A tryptophan at the edge of a loop, next to leucine-rich strands, is the landmark of this site on a DUF4829 domain-containing protein from Clostridiaceae. The binder is a 112-residue nanobody, numbered sequentially along its chain. All structures and binding effects here are computed estimates, which only experiments could confirm.

Target sequence: MFTGCTLTGLWYDGEISRKQADEWAEQYEAKEALVLLSNFDVDASGGDGSLNPNSTYTDWNWILVRNSDSEAWTLKTWGY

Starting nanobody: EVQLVESGGGLVQAGGSLRLSCVASGITIRTSIMAWYRQPPGNERDWVATIFSDMTLYADSVKGRFTVSRDNAKNTLYLQMNSLEPEDTATYYCWDIVKDIWGQGTLVTVSS

Backbone model:
Amino acid sequence: MFTGCTLTGLWYDGEISRKQADEWAEQYEAKEALVLLSNFDVDASGGDGSLNPNSTYTDWNWILVRNSDSEAWTLKTWGY
Amino acid sequence: EVQLVESGGGLVQAGGSLRLSCVASGITIRTSIMAWYRQPPGNERDWVATIFSDMTLYADSVKGRFTVSRDNAKNTLYLQMNSLEPEDTATYYCWDIVKDIWGQGTLVTVSS
């Protein structure tokens, strides 16, 4: 997924997720959305050239949606 | 009430394998976002892996050696650990990251 990148954490922050959830759910026409957060380190290669070499990106979002409590979450997009 | 119970820890030689289990009640593993964390002796908890949907993300230190899986019929999360190293010695926890519920942990000791 991230060439030359090392994920160092992935977590949930309810306050941050709830701030965005309704907007994401509406955008993807879903009943429910959730935002996960992540950090990753980029090696000297800078990934595929689109990232800063030898840097750390923090609070990178992962956007998940679903249409009921009985469904698994589906990843729709990620980024800032 | 939600409960997570880890098991399968123990003493293993370097290069060996071990499978941890996390049995859940009060939540459904298939529709949850679950993680494994570990706490080496005297250190902070470190992220190991997170599973959501059919996607699993791993910390770089365990990629290619550890595999997370689910058994939905048993409502159980697994961590298959291969090619174990002394640095993998830790108490391993499963975690429902949305509900913020942790198991009690299971100790893995890897001897050289």
């Amino acid at each position: 997924m991230f060439t030359g990148c090392t994920l160092t954490g992935l977590w949930y922050d309810g306050e941050i997720s709830r701030k965005q959830a309704d907007e994401w759910a509406e955008q993807y026409e879903a009943k429910e959305a959730l935002v996960l957060l992540s950090n990753f380190d980029v090696d000297a290669s800078g990934g595929d050239g689109s990232l800063n070499p030898n840097s750390t990106y923090t609070d990178w979002n992962w956007i998940l949606v679903r249409n009921s409590d009985s469904e698994a979450w589906t990843l729709k997009t990620w980024g800032y | 009430e939600v409960q997570l119970v880890e098991s399968g820890g123990g003493l293993v030689q370097a290069g060996g394998s071990l499978r941890l289990s996390c049995v859940a009640s009060g939540i459904t593993i298939r529709t949850s976002i679950m993680a494994w964390y570990r706490q080496p002796p005297g250190n902070e908890r470190d992220w190991v892996a997170t599973i959501f949907s059919d996607m699993t993300l791993y910390a770089d230190s365990v990629k290619g050696r550890f595999t997370v899986s689910r058994d939905n019929a048993k409502n159980t999360l697994y961590l298959q650990m291969n090619s174990l190293e002394p640095e993998d010695t830790a108490t391993y926890y499963c975690w429902d990251i949305v509900k913020d519920i942790w198991g009690q942990g299971t100790l893995v000791t890897v001897s050289s």

That landmark is target Trp73. In the starting model, binder Ile33 lies against it and against target Leu34, Leu36 and Leu64, while CDR2 and framework Trp47 cover the neighboring strands. Each candidate is built on the current lead, initially this design, and compared with it.

The first candidate has glutamine in place of Ser53, which hydrogen-bonds to the backbone of target Trp73, and methionine in place of Leu57, which touches target Leu7, Leu10 and Trp62. The pair is computed to be strongly unfavorable. No reliable binding arrangement emerges. Glutamine may be too long for a spot so near the target backbone, though methionine could also contribute.

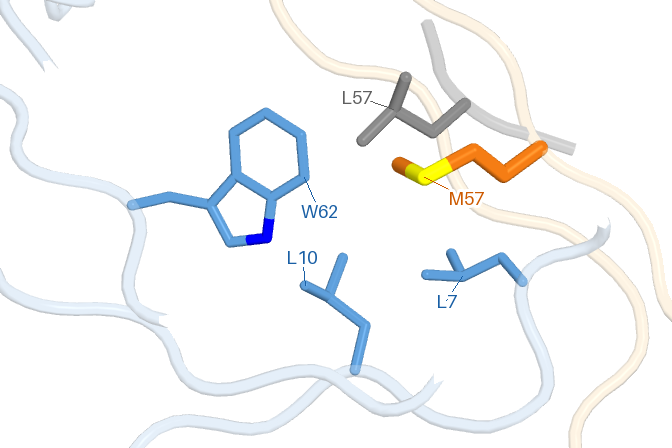
Methionine in place of Leu57 near target Leu7, Leu10 and Trp62, with the old side chain gray, the new one orange and target residues blue. These views use one predicted model apiece and draw its polar contacts as dashes; some don't hold up in repeat predictions, and the text doesn't count them.

Next come tyrosine in place of Leu57, on that same hydrophobic patch, and threonine in place of Ile97, a CDR3 residue resting on target Trp11 and Tyr12. This too is computed to be strongly unfavorable. The model cannot place the nanobody with confidence, so no contacts explain the loss or assign it to either mutation.

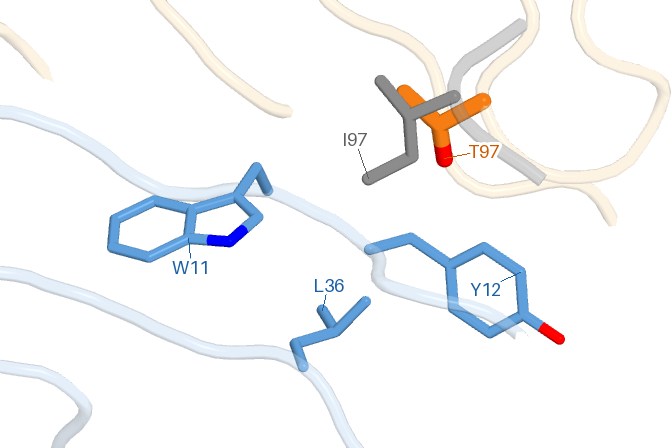
Threonine in place of Ile97, overlaid on the earlier design's pose, with target Trp11, Tyr12 and Leu36.

In CDR1, a candidate carries glutamine in place of Arg30 and valine in place of Thr31. The arginine hydrogen-bonds to the backbone of target Ser70, while the threonine touches target Ser70 and Glu71 and bonds through its own backbone to Arg66. The computed effect is neutral, and the lead stays. Both bonds disappear: Gln30 only grazes target Ala72, and Val31 lies against Ser70, Glu71 and Ala72. The extra packing may offset the lost bonds.

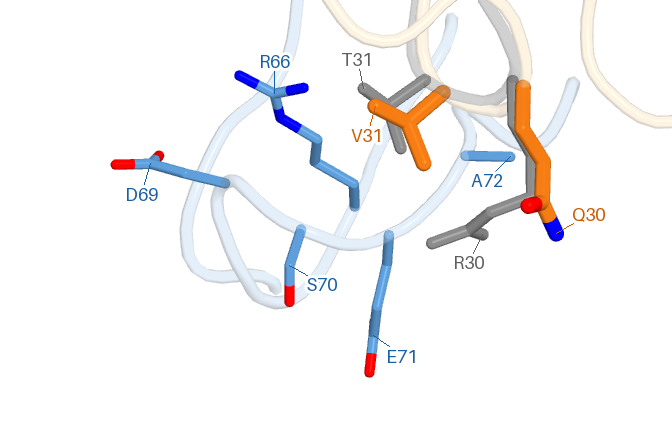
Valine in place of Thr31 and glutamine in place of Arg30, beside target Arg66 and the Asp69 to Ala72 loop.

Histidine in place of Arg30, the partner of target Ser70, is then paired with isoleucine in place of Tyr58, which has no lasting target contact. Again the result is computed to be neutral, and neither is kept. His30 merely brushes target Ala72, and Ile58 makes no stable contact. The arginine's hydrogen bond appears dispensable, perhaps because water competes for it at the rim.

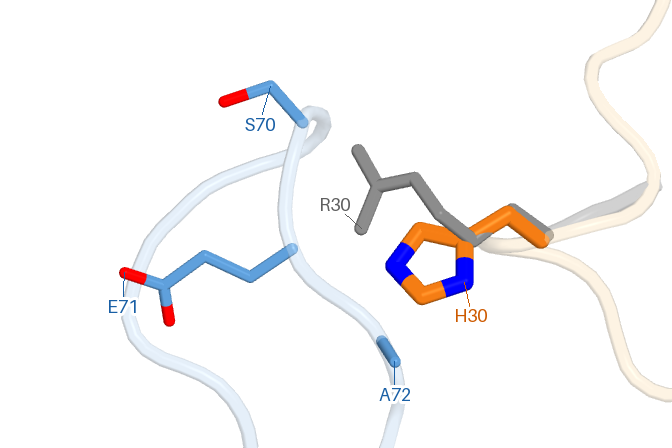
Histidine in place of Arg30, with target Ser70, Glu71 and Ala72.

Another candidate puts tyrosine in place of both Met55, which touches target Met1 and Leu75, and Leu57, which touches target Leu7, Leu10 and Trp62. The combination is computed to be favorable and becomes the current lead. Tyr55 keeps Leu75, Tyr57 keeps Leu7 and Trp62, and binder Phe52 loses target Leu36. The gain evidently does not come from reaching more residues; broad, rigid rings may simply cover this hydrophobic surface better. Tyr57 also appeared alongside Thr97 in a candidate that fared badly, so its context matters.

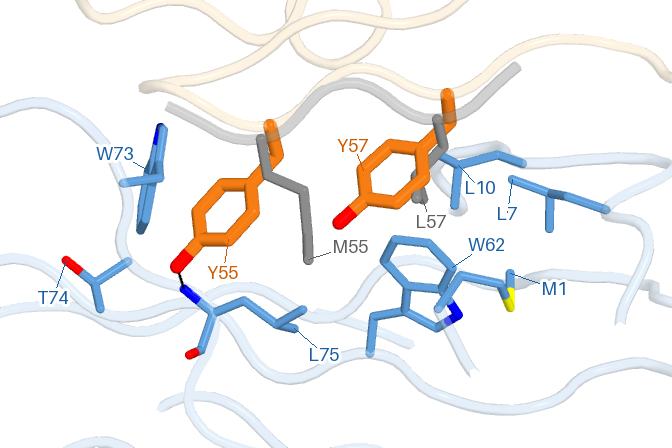
Tyrosines in place of Leu57 and Met55, with target residues including Leu7, Trp62 and Leu75.

On this lead, proline in place of Arg30, still bonded to target Ser70, accompanies asparagine in place of Tyr55, which covers target Leu75. The computed effect is strongly unfavorable. Pro30 hardly reaches target Ala72, and Asn55 has no stable contact. Binder Phe52 and Val98 lose target Trp62 and Leu34 respectively, although binder Trp47 gains Gly9. Since position 30 has tolerated other changes, uncovering Leu75 is a likely cause, but proline could also distort CDR1.

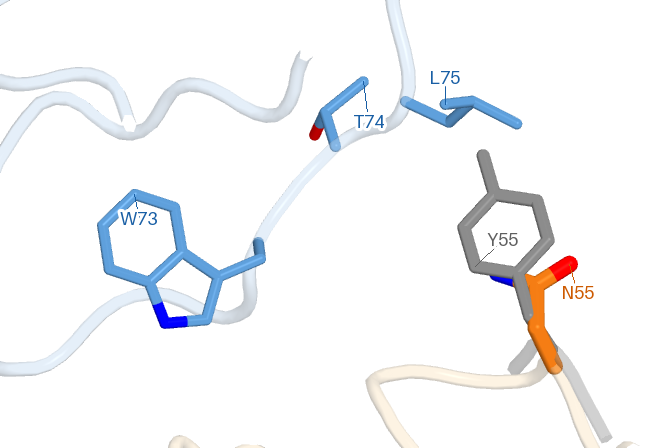
Asparagine in place of Tyr55, with target Trp73, Thr74 and Leu75.

Glycine in place of Thr50, which touches target Leu10, is tried with leucine in place of Tyr55, the partner of target Leu75. Together they are computed to be unfavorable, though less severely. Leu55 still meets Leu75, but Gly50 loses its contact. Binder Phe52 picks up target Leu10 and Leu36, and binder Lys63 bonds to the backbone of target Cys5. These additions apparently cannot make up for a gap at position 50, the missing ring at 55, or both.

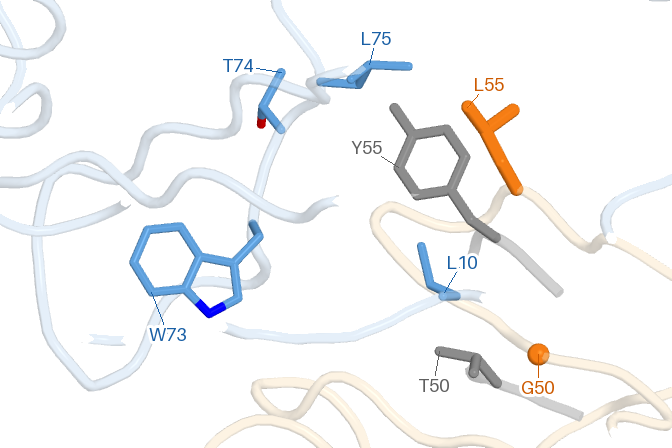
Leucine in place of Tyr55 and glycine in place of Thr50, with target Leu10 and Trp73 to Leu75.

Three mutations follow: alanine in place of Arg30, leucine in place of Ile33 and asparagine in place of Tyr58. The old residues respectively bond to target Ser70, sit among target Leu34, Leu36, Leu64 and Trp73, and skim target Leu7. The set is computed to be strongly unfavorable. Leu33 retains all those partners, while Ala30 grazes target Ala72 and Asn58 still skims Leu7. Elsewhere, binder Trp47 gains target Gly9, but binder Tyr55, Ile97 and Val98 lose target Leu75, Trp11 and Tyr12 respectively. Leucine's different branching may shift the nanobody, although it is not tested alone.

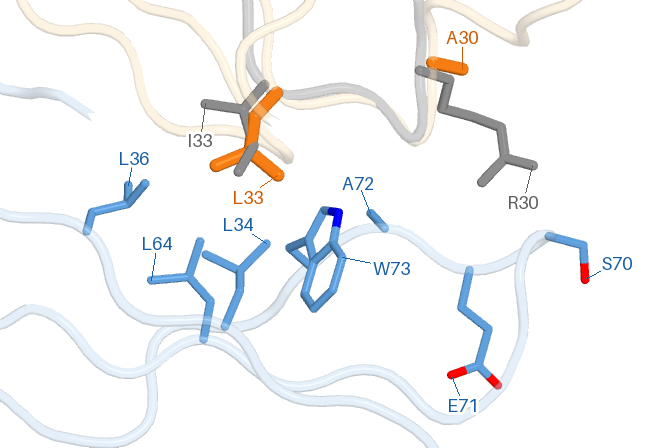
Leucine in place of Ile33 and alanine in place of Arg30, with target residues including Leu34, Leu36, Leu64, Ser70 and Trp73.

The next candidate has alanine in place of Thr31, isoleucine in place of Thr50 and phenylalanine in place of Ser53. The originals engage, in order, target Arg66, Ser70 and Glu71; target Leu10; and the backbone of target Trp73. The outcome is computed to be strongly unfavorable, with no dependable pose. Crowding at position 53 would fit the earlier glutamine result, but the other mutations may share the blame.

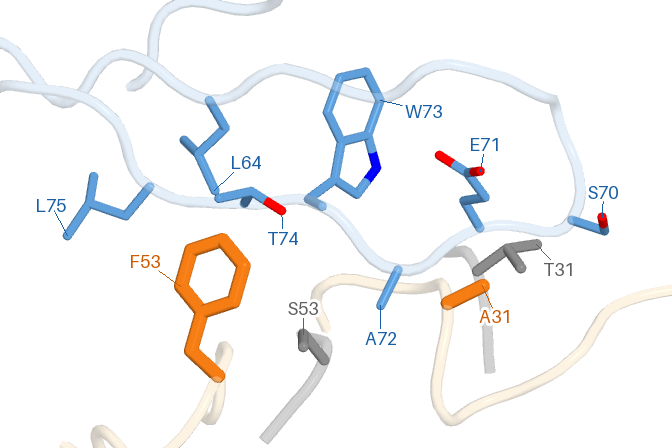
Alanine in place of Thr31 and phenylalanine in place of Ser53, with target Leu64 and Ser70 to Leu75.

Threonine in place of Ile33, glycine in place of Phe52 and asparagine in place of Tyr57 are tested together. Ile33 occupies the leucine cluster by target Trp73, Phe52 touches target Trp62 and Leu64, and Tyr57 touches target Leu7 and Trp62. This candidate is computed to be strongly unfavorable and yields no trustworthy complex. Smaller or more polar residues probably leave too little nonpolar surface to match the target's strands.

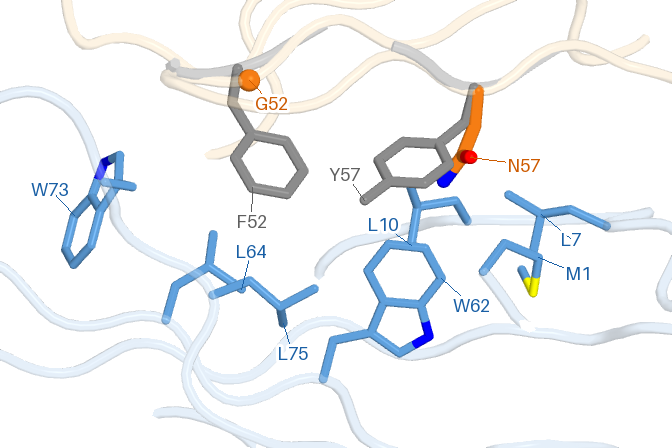
Asparagine in place of Tyr57 and glycine in place of Phe52, overlaid on the earlier design's pose, with target residues including Leu7, Trp62 and Leu64.

Glycine in place of Ser53, which bonds to the backbone of target Trp73, comes with leucine in place of Ile97, which touches target Trp11 and Tyr12. The pair is computed to be favorable, and both enter the current lead. Gly53 only lightly touches target Ala72 and Trp73, and Leu97 keeps just Trp11, so these contacts do not explain the gain. Glycine may let the nanobody settle closer, consistent with the backbone bond that binder Thr31 now makes to Trp73.

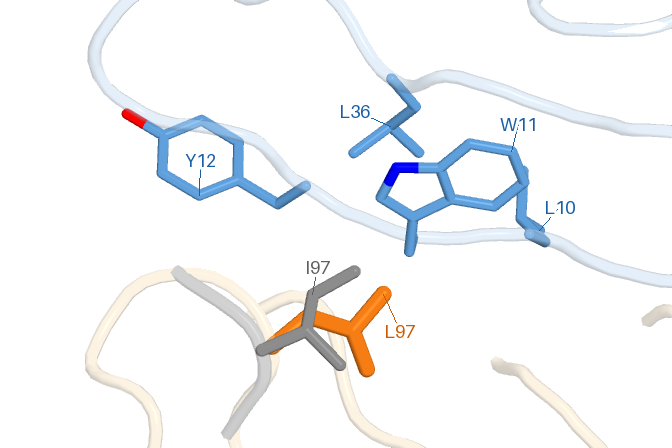
Leucine in place of Ile97, with target Leu10, Trp11, Tyr12 and Leu36.

A further candidate has isoleucine in place of binder Met34, which makes no stable target contact, and threonine in place of Leu97, which rests on target Trp11. Its effect is computed to be neutral, leaving the lead unchanged. Ile34 stays out of the interface, while Thr97 lies against target Tyr12 and bonds to its backbone. Binder Trp95 takes up target Trp11, and binder Trp47 gains Gly9. This looks like an even trade, and shows that threonine can be accommodated at 97.

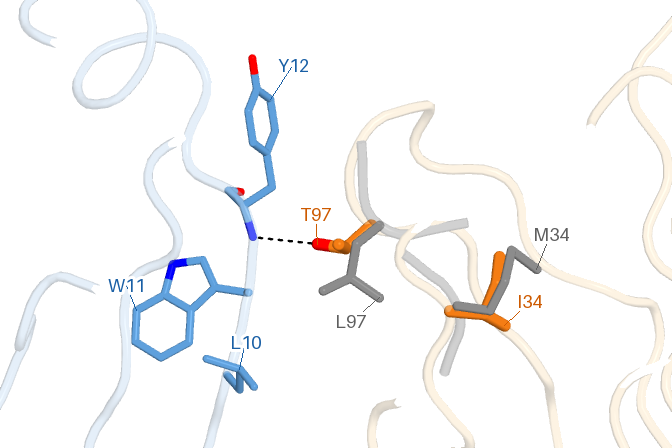
Threonine in place of Leu97 and isoleucine in place of Met34, with target Leu10, Trp11 and Tyr12.

Isoleucine in place of Thr31 is then combined with alanine in place of Val98. Thr31 touches target Ser70 and Glu71 and bonds through its backbone to target Arg66 and Trp73, while Val98 rests on target Tyr12. The change is computed to be strongly unfavorable, and the binding arrangement becomes uncertain. Valine was tolerated at 31 in the starting design, so isoleucine's extra bulk, reduced cover for Tyr12, or both may be responsible.

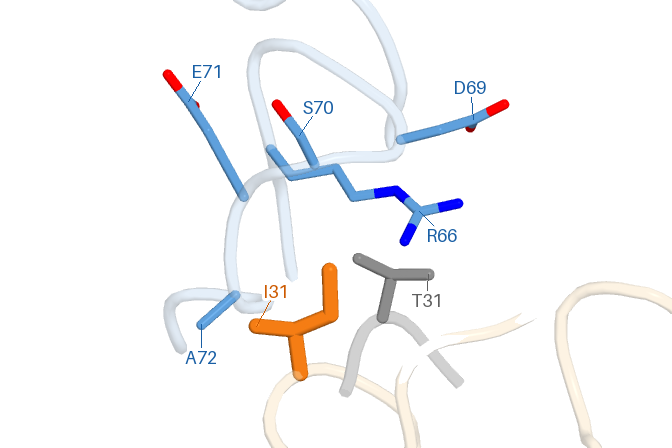
Isoleucine in place of Thr31, with target Arg66 and Asp69 to Ala72.

Another set comprises tyrosine in place of Phe52, isoleucine in place of Gly53 and proline in place of Val98. Phe52 touches target Trp62 and Leu64, Gly53 grazes target Ala72 and Trp73, and Val98 meets target Tyr12. These mutations are computed to be strongly unfavorable, again without a credible pose. Each is suspect: a hydroxyl in a hydrophobic patch, bulk at position 53, and a constrained CDR3 backbone.

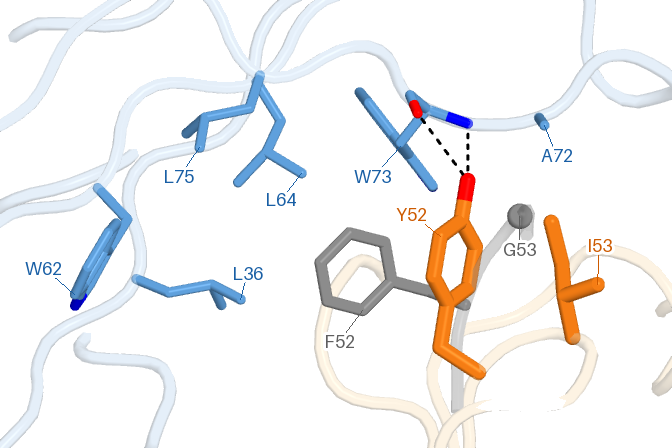
Tyrosine in place of Phe52 and isoleucine in place of Gly53, with target residues including Trp62, Leu64, Ala72 and Trp73.

Around CDR3, a candidate has valine in place of Trp95, threonine in place of Leu97 and arginine in place of Lys99. Of the old residues, only Leu97 holds a stable contact, with target Trp11. The trio is computed to be favorable and becomes the current lead. Val95 and Arg99 have no lasting target contact, and Thr97 only brushes target Tyr12. However, binder Trp47 gains target Gly9 and binder Phe52 gains target Trp73. The benefit may be indirect, with a reshaped CDR3 letting the rest of the interface seat better.

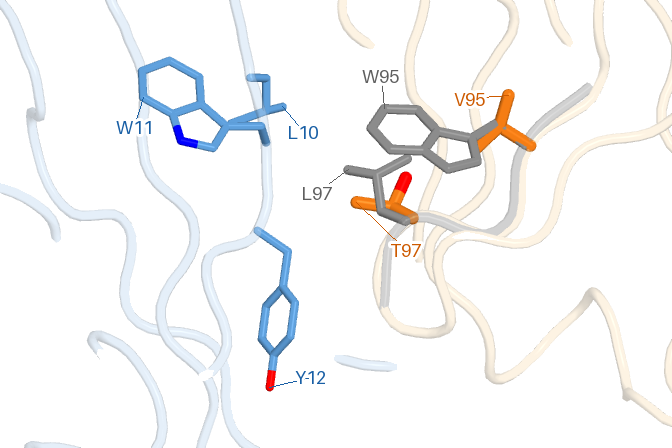
Threonine in place of Leu97 and valine in place of Trp95, with target Leu10, Trp11 and Tyr12.

Valine in place of Gly53, which skims target Ala72 and Trp73, is paired with leucine in place of Tyr57, which covers target Leu7 and Trp62. The result is computed to be strongly unfavorable. Val53 now presses against Ala72 and Trp73, and Leu57 adds target Leu10. Yet binder Thr31 loses its backbone bond to Trp73, binder Phe52 loses Trp73, and binder Tyr55 loses target Thr74. Valine probably acts as a wedge, though removing the ring at 57 may also cost something.

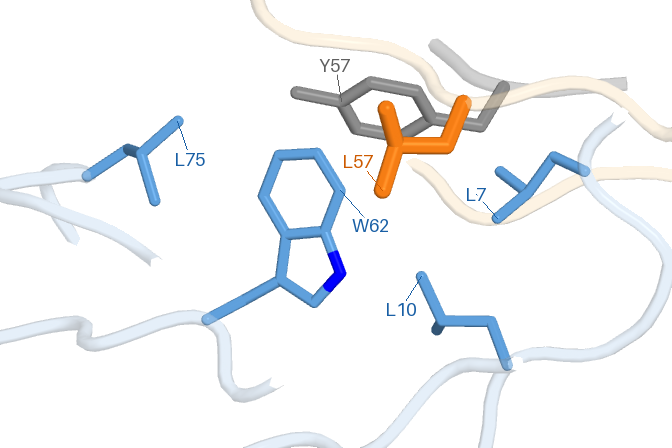
Leucine in place of Tyr57, with target Leu7, Leu10, Trp62 and Leu75.

The best design overall carries Gly53, Tyr55, Tyr57, Val95, Thr97 and Arg99. It is computed to be far more favorable than the start, with a confidently predicted interface.

Final nanobody: EVQLVESGGGLVQAGGSLRLSCVASGITIRTSIMAWYRQPPGNERDWVATIFGDYTYYADSVKGRFTVSRDNAKNTLYLQMNSLEPEDTATYYCVDTVRDIWGQGTLVTVSS

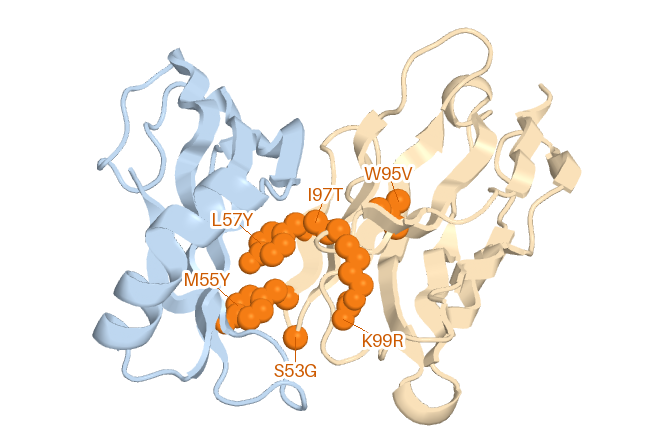
The whole final complex, with the target pale blue, the binder pale orange and side chains that differ from the start as orange spheres.

The predictions favor a binder that covers this target's hydrophobic strands and fits closely around its Trp73. Binder Ile33 fills the cluster of target Leu34, Leu36, Leu64 and Trp73, and binder Phe52 spans Leu64, Trp73 and Leu75. Tyrosine suits binder position 55, against target Thr74 and Leu75 with a hydrogen bond to the Leu75 backbone, and position 57, over target Leu7 and Trp62. Binder Trp47 lies along target Leu7 to Leu10, flanked by binder Thr50 on Leu10 and Asp60 on Thr6. A compact residue at binder position 31 fits the Ser70 loop, with threonine allowing backbone bonds to target Arg66 and Trp73, and binder Val98 covers target Tyr12.

Binder positions 30 and 97 appear more forgiving. The models favor glycine at 53, where every candidate with something larger than serine fares much worse. They also argue against small polar residues at 33, 55 and 57, and against shrinking 50, 52 or 98. Because mutations were always tested in groups, these preferences remain inferences about individual positions.